Fitting a nanobody to the RNA helicase RhlE

A surface that mixes charged side chains with exposed hydrocarbon and backbone poses an awkward problem: a binder must cover the nonpolar parts without stripping water from polar groups that it cannot partner. This site on RhlE, an ATP-dependent RNA helicase from Pseudomonadota, was such a surface, built from helices, a short strand and the loops around them.

The target sequence was: MYAALPRKRQTLLFSATFSDQIRVLAGLALNDPLTVEVSPRNATATSVKQWLVPVDKKRKEDLFCHLLRKQRWTQVLVFAKTRNGVDQLVERLLAEGVNADGIHGDRPQATRQRALDSFKAREIQVLVATDVAARGLDIDDLPLVVNLDLPIVAEDYVHRIGRTGRAGNKGEAISLVCADEVQLLASIEVLTRQTLPRHEEPDFIPDHRVPMTDASGQVIKKPKKPKKPKENSAKRGLGRWMDSSEAGNAEPTVKAVRKVPSFNGGPRKRKP

The starting nanobody was: EVQLVESGGGLVQAGGSLRLSCVASGIKILYSDMAWYRQPPGNERDWVATIYLRNTDYADSVKGRFTVSRDNAKNTLYLQMNSLEPEDTATYYCWDEDNDIWGQGTLVTVSS

In silico complex, binder last:
């Protein structure tokens, strides 16, 4: 339904999720609001089949291409964390004979609309996007959403997966999750109040296993194993993925790091 | 701002080959709707070829002889011209349809 504005000033507030702070603000700011609340926090999540595939960070593109062929996907929206990540996957797909296009903020609006129209017409099989670029675009009723990268903000996960499914049909959302993303996974599971099923893909079992999580927001620490050889340095990777390639995001001004010595300090120099 | 710079033109005998280059800046050619045009002496610009993602298309007069391609790492559009004929003599331009930007052109002369 397109907005039919009431004659009195009525502000419409739309969100796939309502946090407690948003509910308080909506009650104070809106004049007699119409609140549509399907469930406390996860109505879209329960209508969408959600699962994840654990994978090493550097093998995510290989895994995506493998699944695309194995499952014969014909229309899929893929979310990547960075603009460069969008470009890299699109270039690879095009080189492999897949009709793919990408949208992110570095593209003019007209070219983004062309990519969207072609995707809706099924002329483009795979559309790759960042969260920012996908906002405000009329993309819904998709059979499948794939998260190449988990979002930094857990609420964006709900927005991403809300694009899959039709009235009367469940959609599907698959997340490719590496060990460095475990905190993002935990935040998503708290928000949706469920633990995402994990399905390992043969030949893509990660060298760096994703720690177990629960819906209370805890990352389950060391597995209880009585006779285990020494592990690799498991705590190393999380920080690199969280902060390195984001411009214009809410920046982590972490003065607390100065008071607590951090064993795994700052980011390393990146290629391009 | 978008800028396109063509190169690779020159004098070639009929039956010969040339490869033209168009280096782009200010856009990513990976996503761009790009074309080659040519302007024969004393005539208007004629469409030669178009490339968008995996899709290519050609004017009938050049089909089978010319190939458009790109190198995304170099952000460069190419036109491979084979079996050149004197009628292919023209200034060749690359065009970015999305921004309506033309290059300066590169002259190709095909001698009999």

Residues are numbered sequentially along each chain, without an antibody numbering scheme. Each step altered the running best and was compared with it. All structures and effects described here were computed, and none was confirmed by experiment.

1. Y31Q, in CDR1, was predicted to be very harmful. The binder's Tyr31 had hydrogen-bonded to the target's Asp87 and rested against that residue, Val90, Asp101, Gly102 and Arg107. With glutamine, the nanobody could not be placed reliably, so its new contacts were unknown. A flexible amide probably could not replace the broad ring.

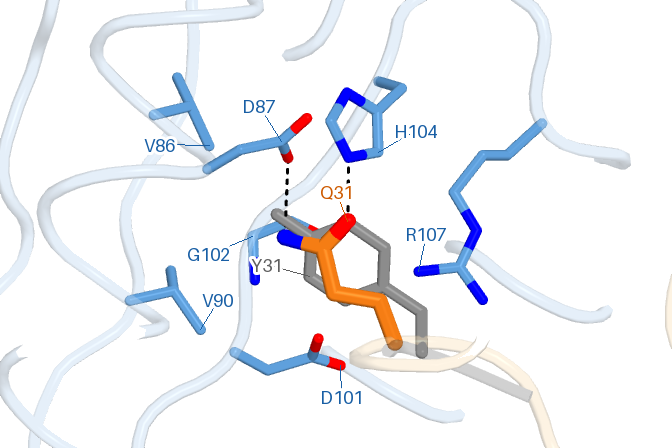
Y31Q near target Asp87, Val90, Asp101 and Arg107, with the old side chain gray, the new one orange and target residues blue. Only one of the repeated predictions is pictured each time, with dashes for its possible hydrogen bonds; a bond that most other predictions lack is treated as absent in the text.

2. R54H, in CDR2, was also predicted to do great harm. The binder's Arg54 had lain along the target's Leu94, Gly97 and Asn99, hydrogen-bonding to Asn99 and the Gly97 backbone. The variant gave no trustworthy binding arrangement, so a poor fit of the shorter, stiffer histidine was only a possible explanation.

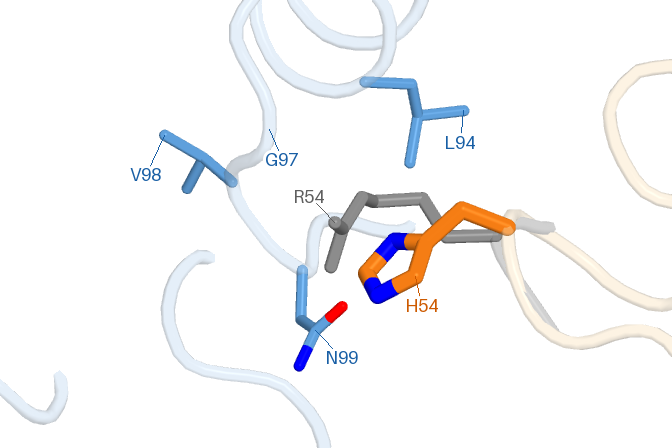
R54H laid onto the earlier pose, beside target Leu94, Gly97, Val98 and Asn99.

3. D33I, in CDR1, was predicted to be helpful and entered the running best. Aspartate had only grazed the target's Arg114, whereas isoleucine settled against it as the binder shifted. Arginine has a hydrocarbon stem as well as a charged tip, which may explain why a nonpolar neighbour suited it here.

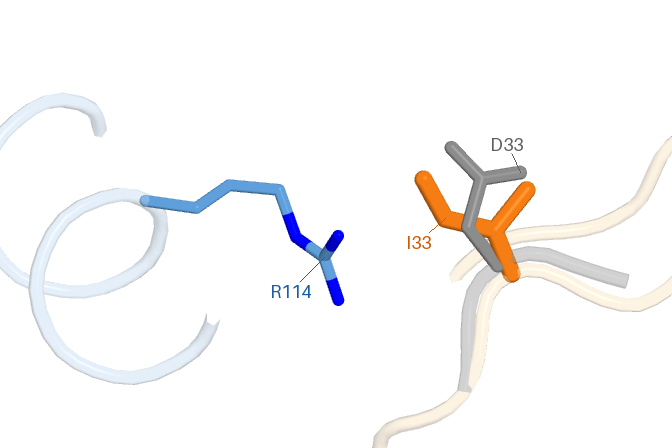
D33I beside target Arg114.

4. For K28Y, the predicted effect was harmful. Lys28 in the binder's CDR1 had formed a salt bridge with Asp87 on a target helix. Tyrosine hardly reached that residue, and the pose moved. Losing a positive charge beside this acidic helix was the likely cost.

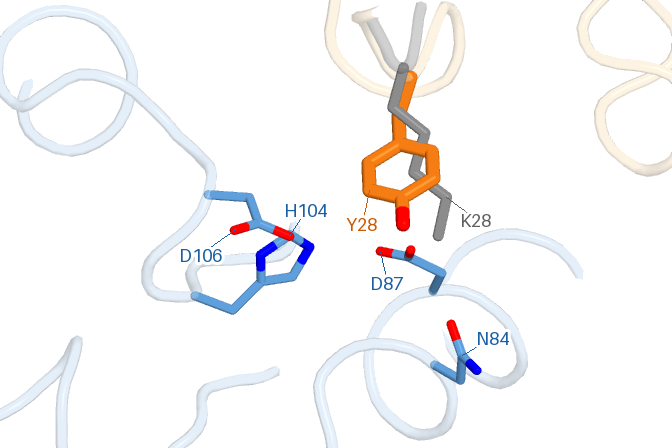
K28Y near target Asn84, Asp87, His104 and Asp106, with the old binder laid onto the new pose.

5. D98E, in CDR3, was predicted to be harmful. The binder's Asp98 had sat against the target's Thr111 and formed a salt bridge with Arg114. In the shifted pose, glutamate merely brushed Thr111, and the backbone of binder Tyr31 lost its hydrogen bond to Arg114. The charge was unchanged, so side-chain length seemed to matter.

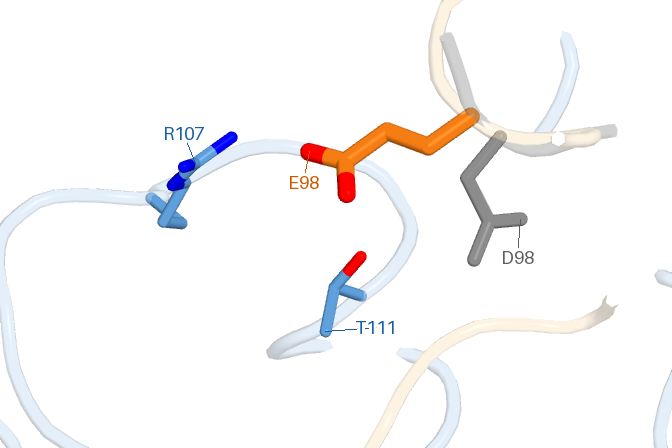
D98E near target Arg107 and Thr111, with the old binder laid onto the new pose.

6. Y31F was predicted to do harm. Phenylalanine kept the ring's packing but lacked the hydroxyl that had bonded to the target's Asp87. The pose shifted, and binder Arg54 lost its bond to the backbone of target Gly97. Together with step 1, this suggested that both ring and hydroxyl contributed.

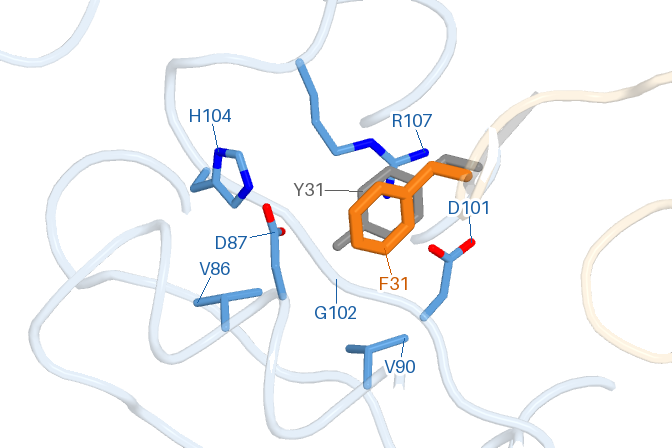
Y31F among target Asp87, Val90, Asp101, Gly102 and Arg107.

7. R54L was predicted to help, and it joined D33I in the running best. Leucine gave up arginine's side-chain hydrogen bonding but, in an adjusted pose, touched the target's Val98 as well as Leu94, Gly97 and Asn99. A compact hydrophobic group apparently suited this junction of helix and loop better than a long, charged one.

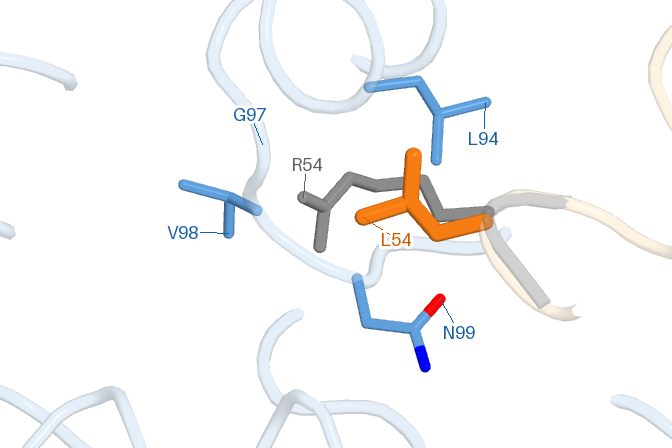
R54L near target Leu94, Gly97, Val98 and Asn99, with the old binder laid onto the new pose.

8. E97K, in CDR3, was predicted to be harmless but brought no clear gain, so it was not kept. Neither glutamate nor lysine held a consistent contact with the target at this stage, which probably explained why reversing the charge mattered so little.

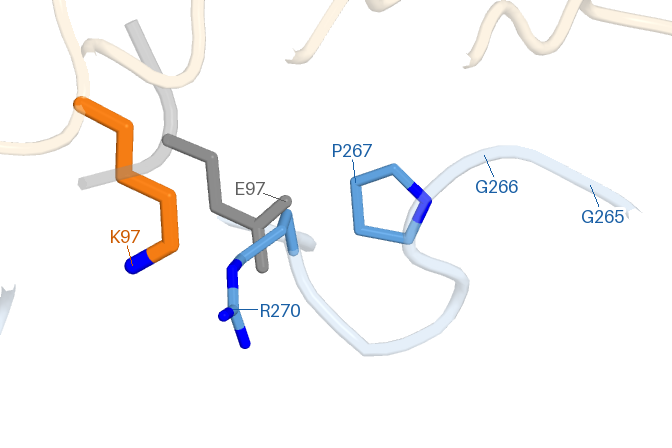
E97K with target Gly265, Gly266, Pro267 and Arg270.

9. With L54T, the prediction was a harmful effect. Threonine hydrogen-bonded to the target's Asn99 and stayed against Gly97, but the binder shifted and leucine's contacts with target Leu94 and Val98 disappeared. The polar bond seemingly did not repay the lost hydrophobic cover.

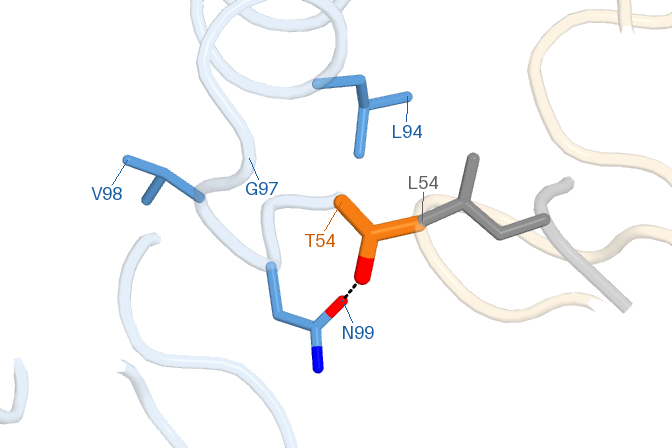
L54T beside target Leu94, Gly97, Val98 and Asn99.

10. I33D, which restored the starting residue, was predicted to be very harmful. The pose moved, and close packing on the target's Arg114 dwindled to a glancing touch. An acid that approaches arginine without forming a salt bridge may pay for shedding water and receive little in return.

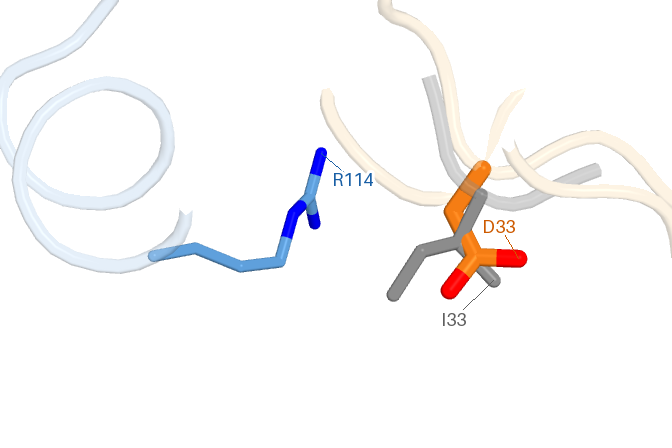
I33D beside target Arg114.

11. L30H, in CDR1, was predicted to be strongly harmful. The binder's Leu30 had fitted against Asp87, Val90 and Glu91 on the target helix. Histidine instead met Glu91 and Leu94, farther along it, in a displaced pose. The flat, polar ring probably matched the surface around Val90 less well than branched hydrocarbon.

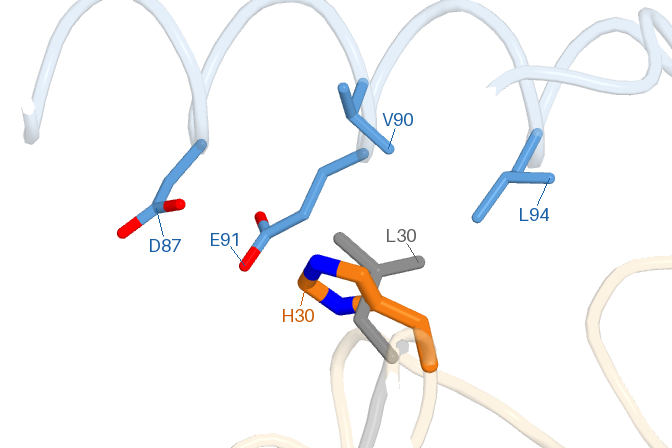
L30H near target Asp87, Val90, Glu91 and Leu94, with the old binder laid onto the new pose.

12. D98S was predicted to be harmful. Serine lost the salt bridge to the target's Arg114 and scarcely met Thr111. As the binder moved, its Glu97 paired with Arg114 instead, but its Tyr52 and the backbone of its Tyr31 lost their hydrogen bonds to that arginine. The substitute pairing evidently fell short, and neither this smaller residue nor the longer glutamate had matched aspartate.

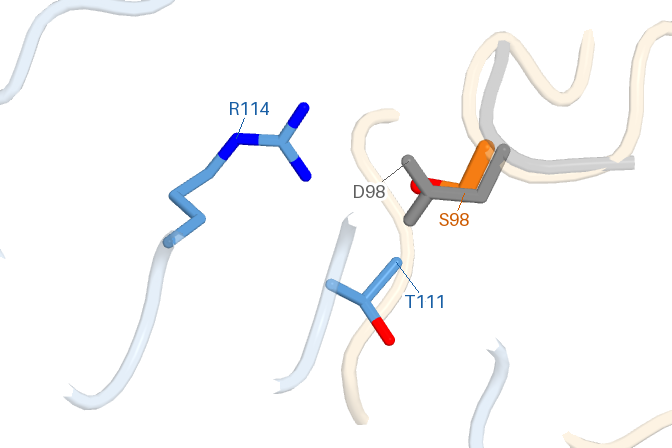
D98S near target Thr111 and Arg114, with the old binder laid onto the new pose.

13. L53Q+D57Y, both in CDR2, were together predicted to be helpful and were carried forward. Binder Gln53 kept leucine's contacts with the target's Leu94 and Asp101, reached Ile124 and hydrogen-bonded to the Ala100 backbone. Binder Asp57 had only skimmed target Arg270, whereas Tyr57 lay against target Phe18. In the shifted pose, the binder's Tyr52 traded its hydrogen bond to Arg114 for packing on the target's Asp101, Ser118 and Ile124. An amide suits exposed strand backbone, and aromatic rings pack well together, but this step alone could not divide the credit.

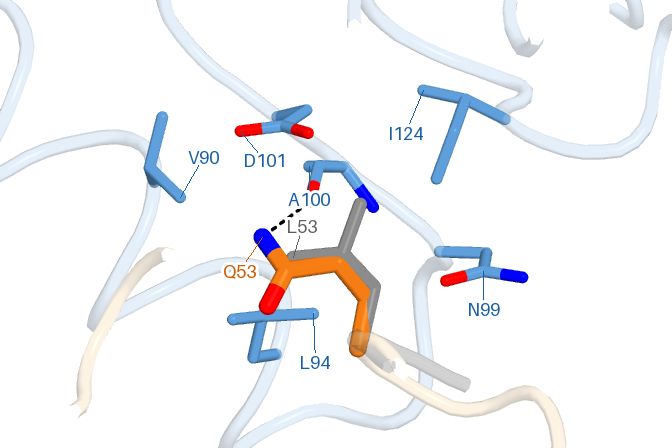
L53Q near target Leu94, Ala100, Asp101 and Ile124, with the old binder laid onto the new pose.

14. Y52E was predicted to do severe harm. Tyr52 in the binder's CDR2 had hydrogen-bonded to the target's Asp101 and nestled among Asp101, Arg114, Ser118 and Ile124. Glutamate replaced all this with a salt bridge to Arg114 as the pose shifted. It probably left space unfilled and brought a negative charge too near Asp101.

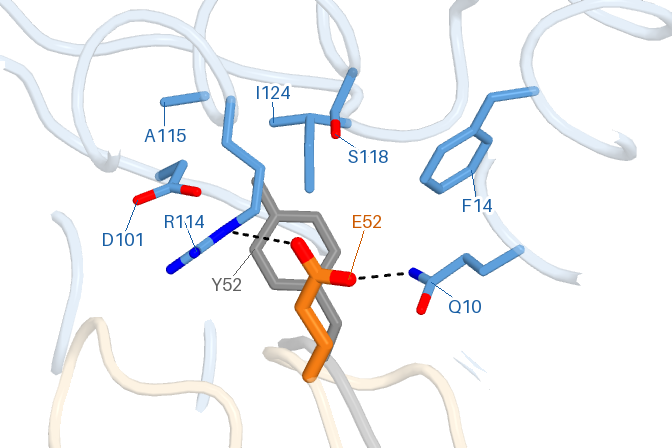
Y52E among target Asp101, Arg114, Ser118 and Ile124.

15. Q53L, a reversal that left binder Tyr57 in place, was predicted to be harmful. Leucine lost the bond to the target's Ala100 backbone and the contact with Ile124. Binder Tyr52 regained its bond to target Arg114 but gave up its newer packing. This isolated a benefit from glutamine, while the separate value of Tyr57 remained untested.

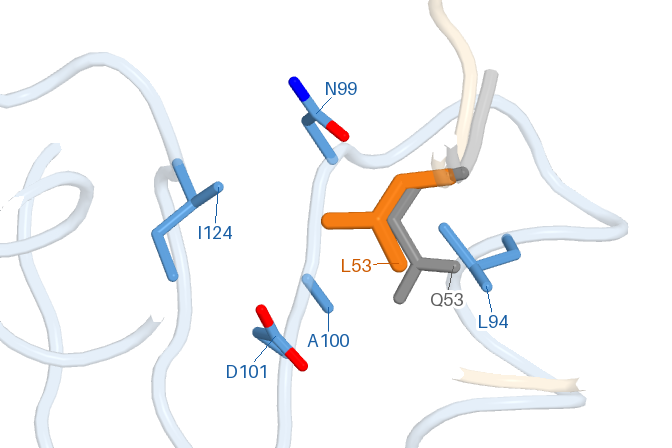
Q53L near target Leu94, Ala100, Asp101 and Ile124, with the old binder laid onto the new pose.

16. For L54R, the predicted harm was large. Arginine touched the same target residues as leucine, but a hydrogen bond to the backbone of target Leu94 replaced one from the binder's backbone to target Asn99. Binder Tyr52 also lost touch with target Ser118. These modest differences did not explain the size of the effect, although partly burying a charge may have contributed.

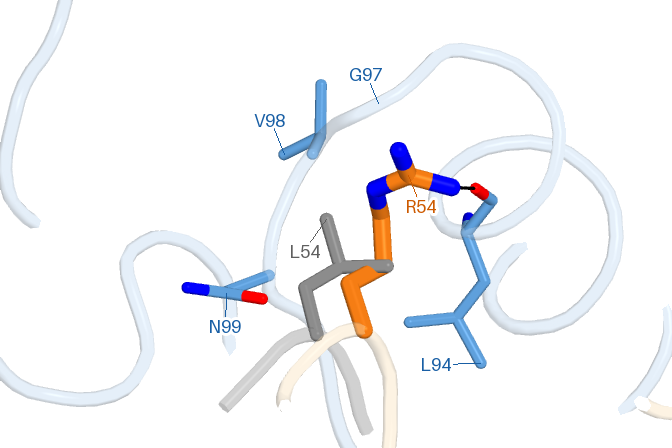
L54R beside target Leu94, Gly97, Val98 and Asn99.

17. Y31F, repeated on the newer running best, was predicted to be very harmful. The nanobody took a different pose, in which phenylalanine still met the target's Asp87, Val90 and Arg107 but left Asp101 and Gly102. The hydrogen bonds to target Asp87 and Arg114 were gone. The harm exceeded that in step 6, suggesting that the value of a hydroxyl depended on the surrounding interface.

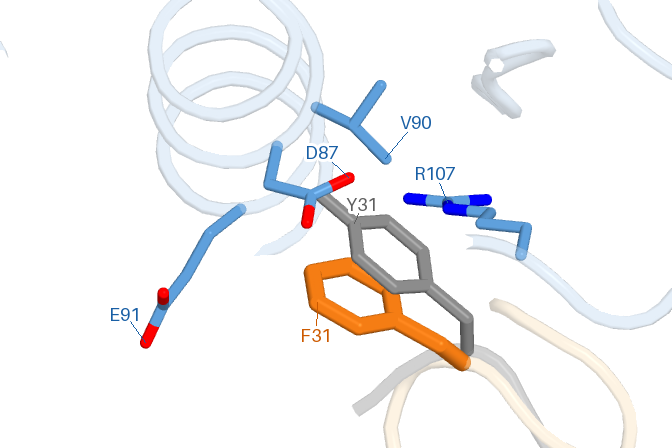
Y31F near target Asp87, Val90, Glu91 and Arg107, with the old binder laid onto the new pose.

The best design overall came from step 13 and carried D33I+L53Q+R54L+D57Y. It was predicted to be far better than the starting nanobody, with a confidently modelled interface.

Its sequence was: EVQLVESGGGLVQAGGSLRLSCVASGIKILYSIMAWYRQPPGNERDWVATIYQLNTYYADSVKGRFTVSRDNAKNTLYLQMNSLEPEDTATYYCWDEDNDIWGQGTLVTVSS

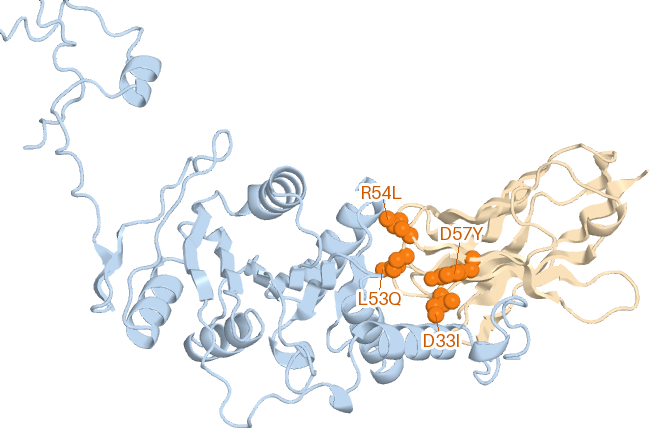
The final complex, with the target pale blue, the binder pale orange and side chains that differ from the start as orange spheres.

Against this target, the predictions favored tyrosines at binder positions 31 and 52, each combining ring packing with a hydrogen bond to a target aspartate, Asp87 and Asp101 respectively. They favored branched hydrophobic side chains at position 30, against target Val90, at 33, against target Phe18, Ser19 and Arg114, and at 54, against target Leu94 and Val98.

The preferred polar residues on the binder were Gln53 for the target's Ala100 backbone, Asp98 for Arg114, and Lys28 for the acidic helix, where its final partner was Glu91. Binder Tyr57 and Glu97 also ended up contacting the target around Phe18, though their individual worth in that pose was not established.

The predictions disfavored removing the ring or hydroxyl at position 31, placing an acid at 33 or 52, putting polar or charged groups at 30 or 54, and resizing the side chain at 98. A new hydrogen bond or salt bridge generally did not compensate for lost packing.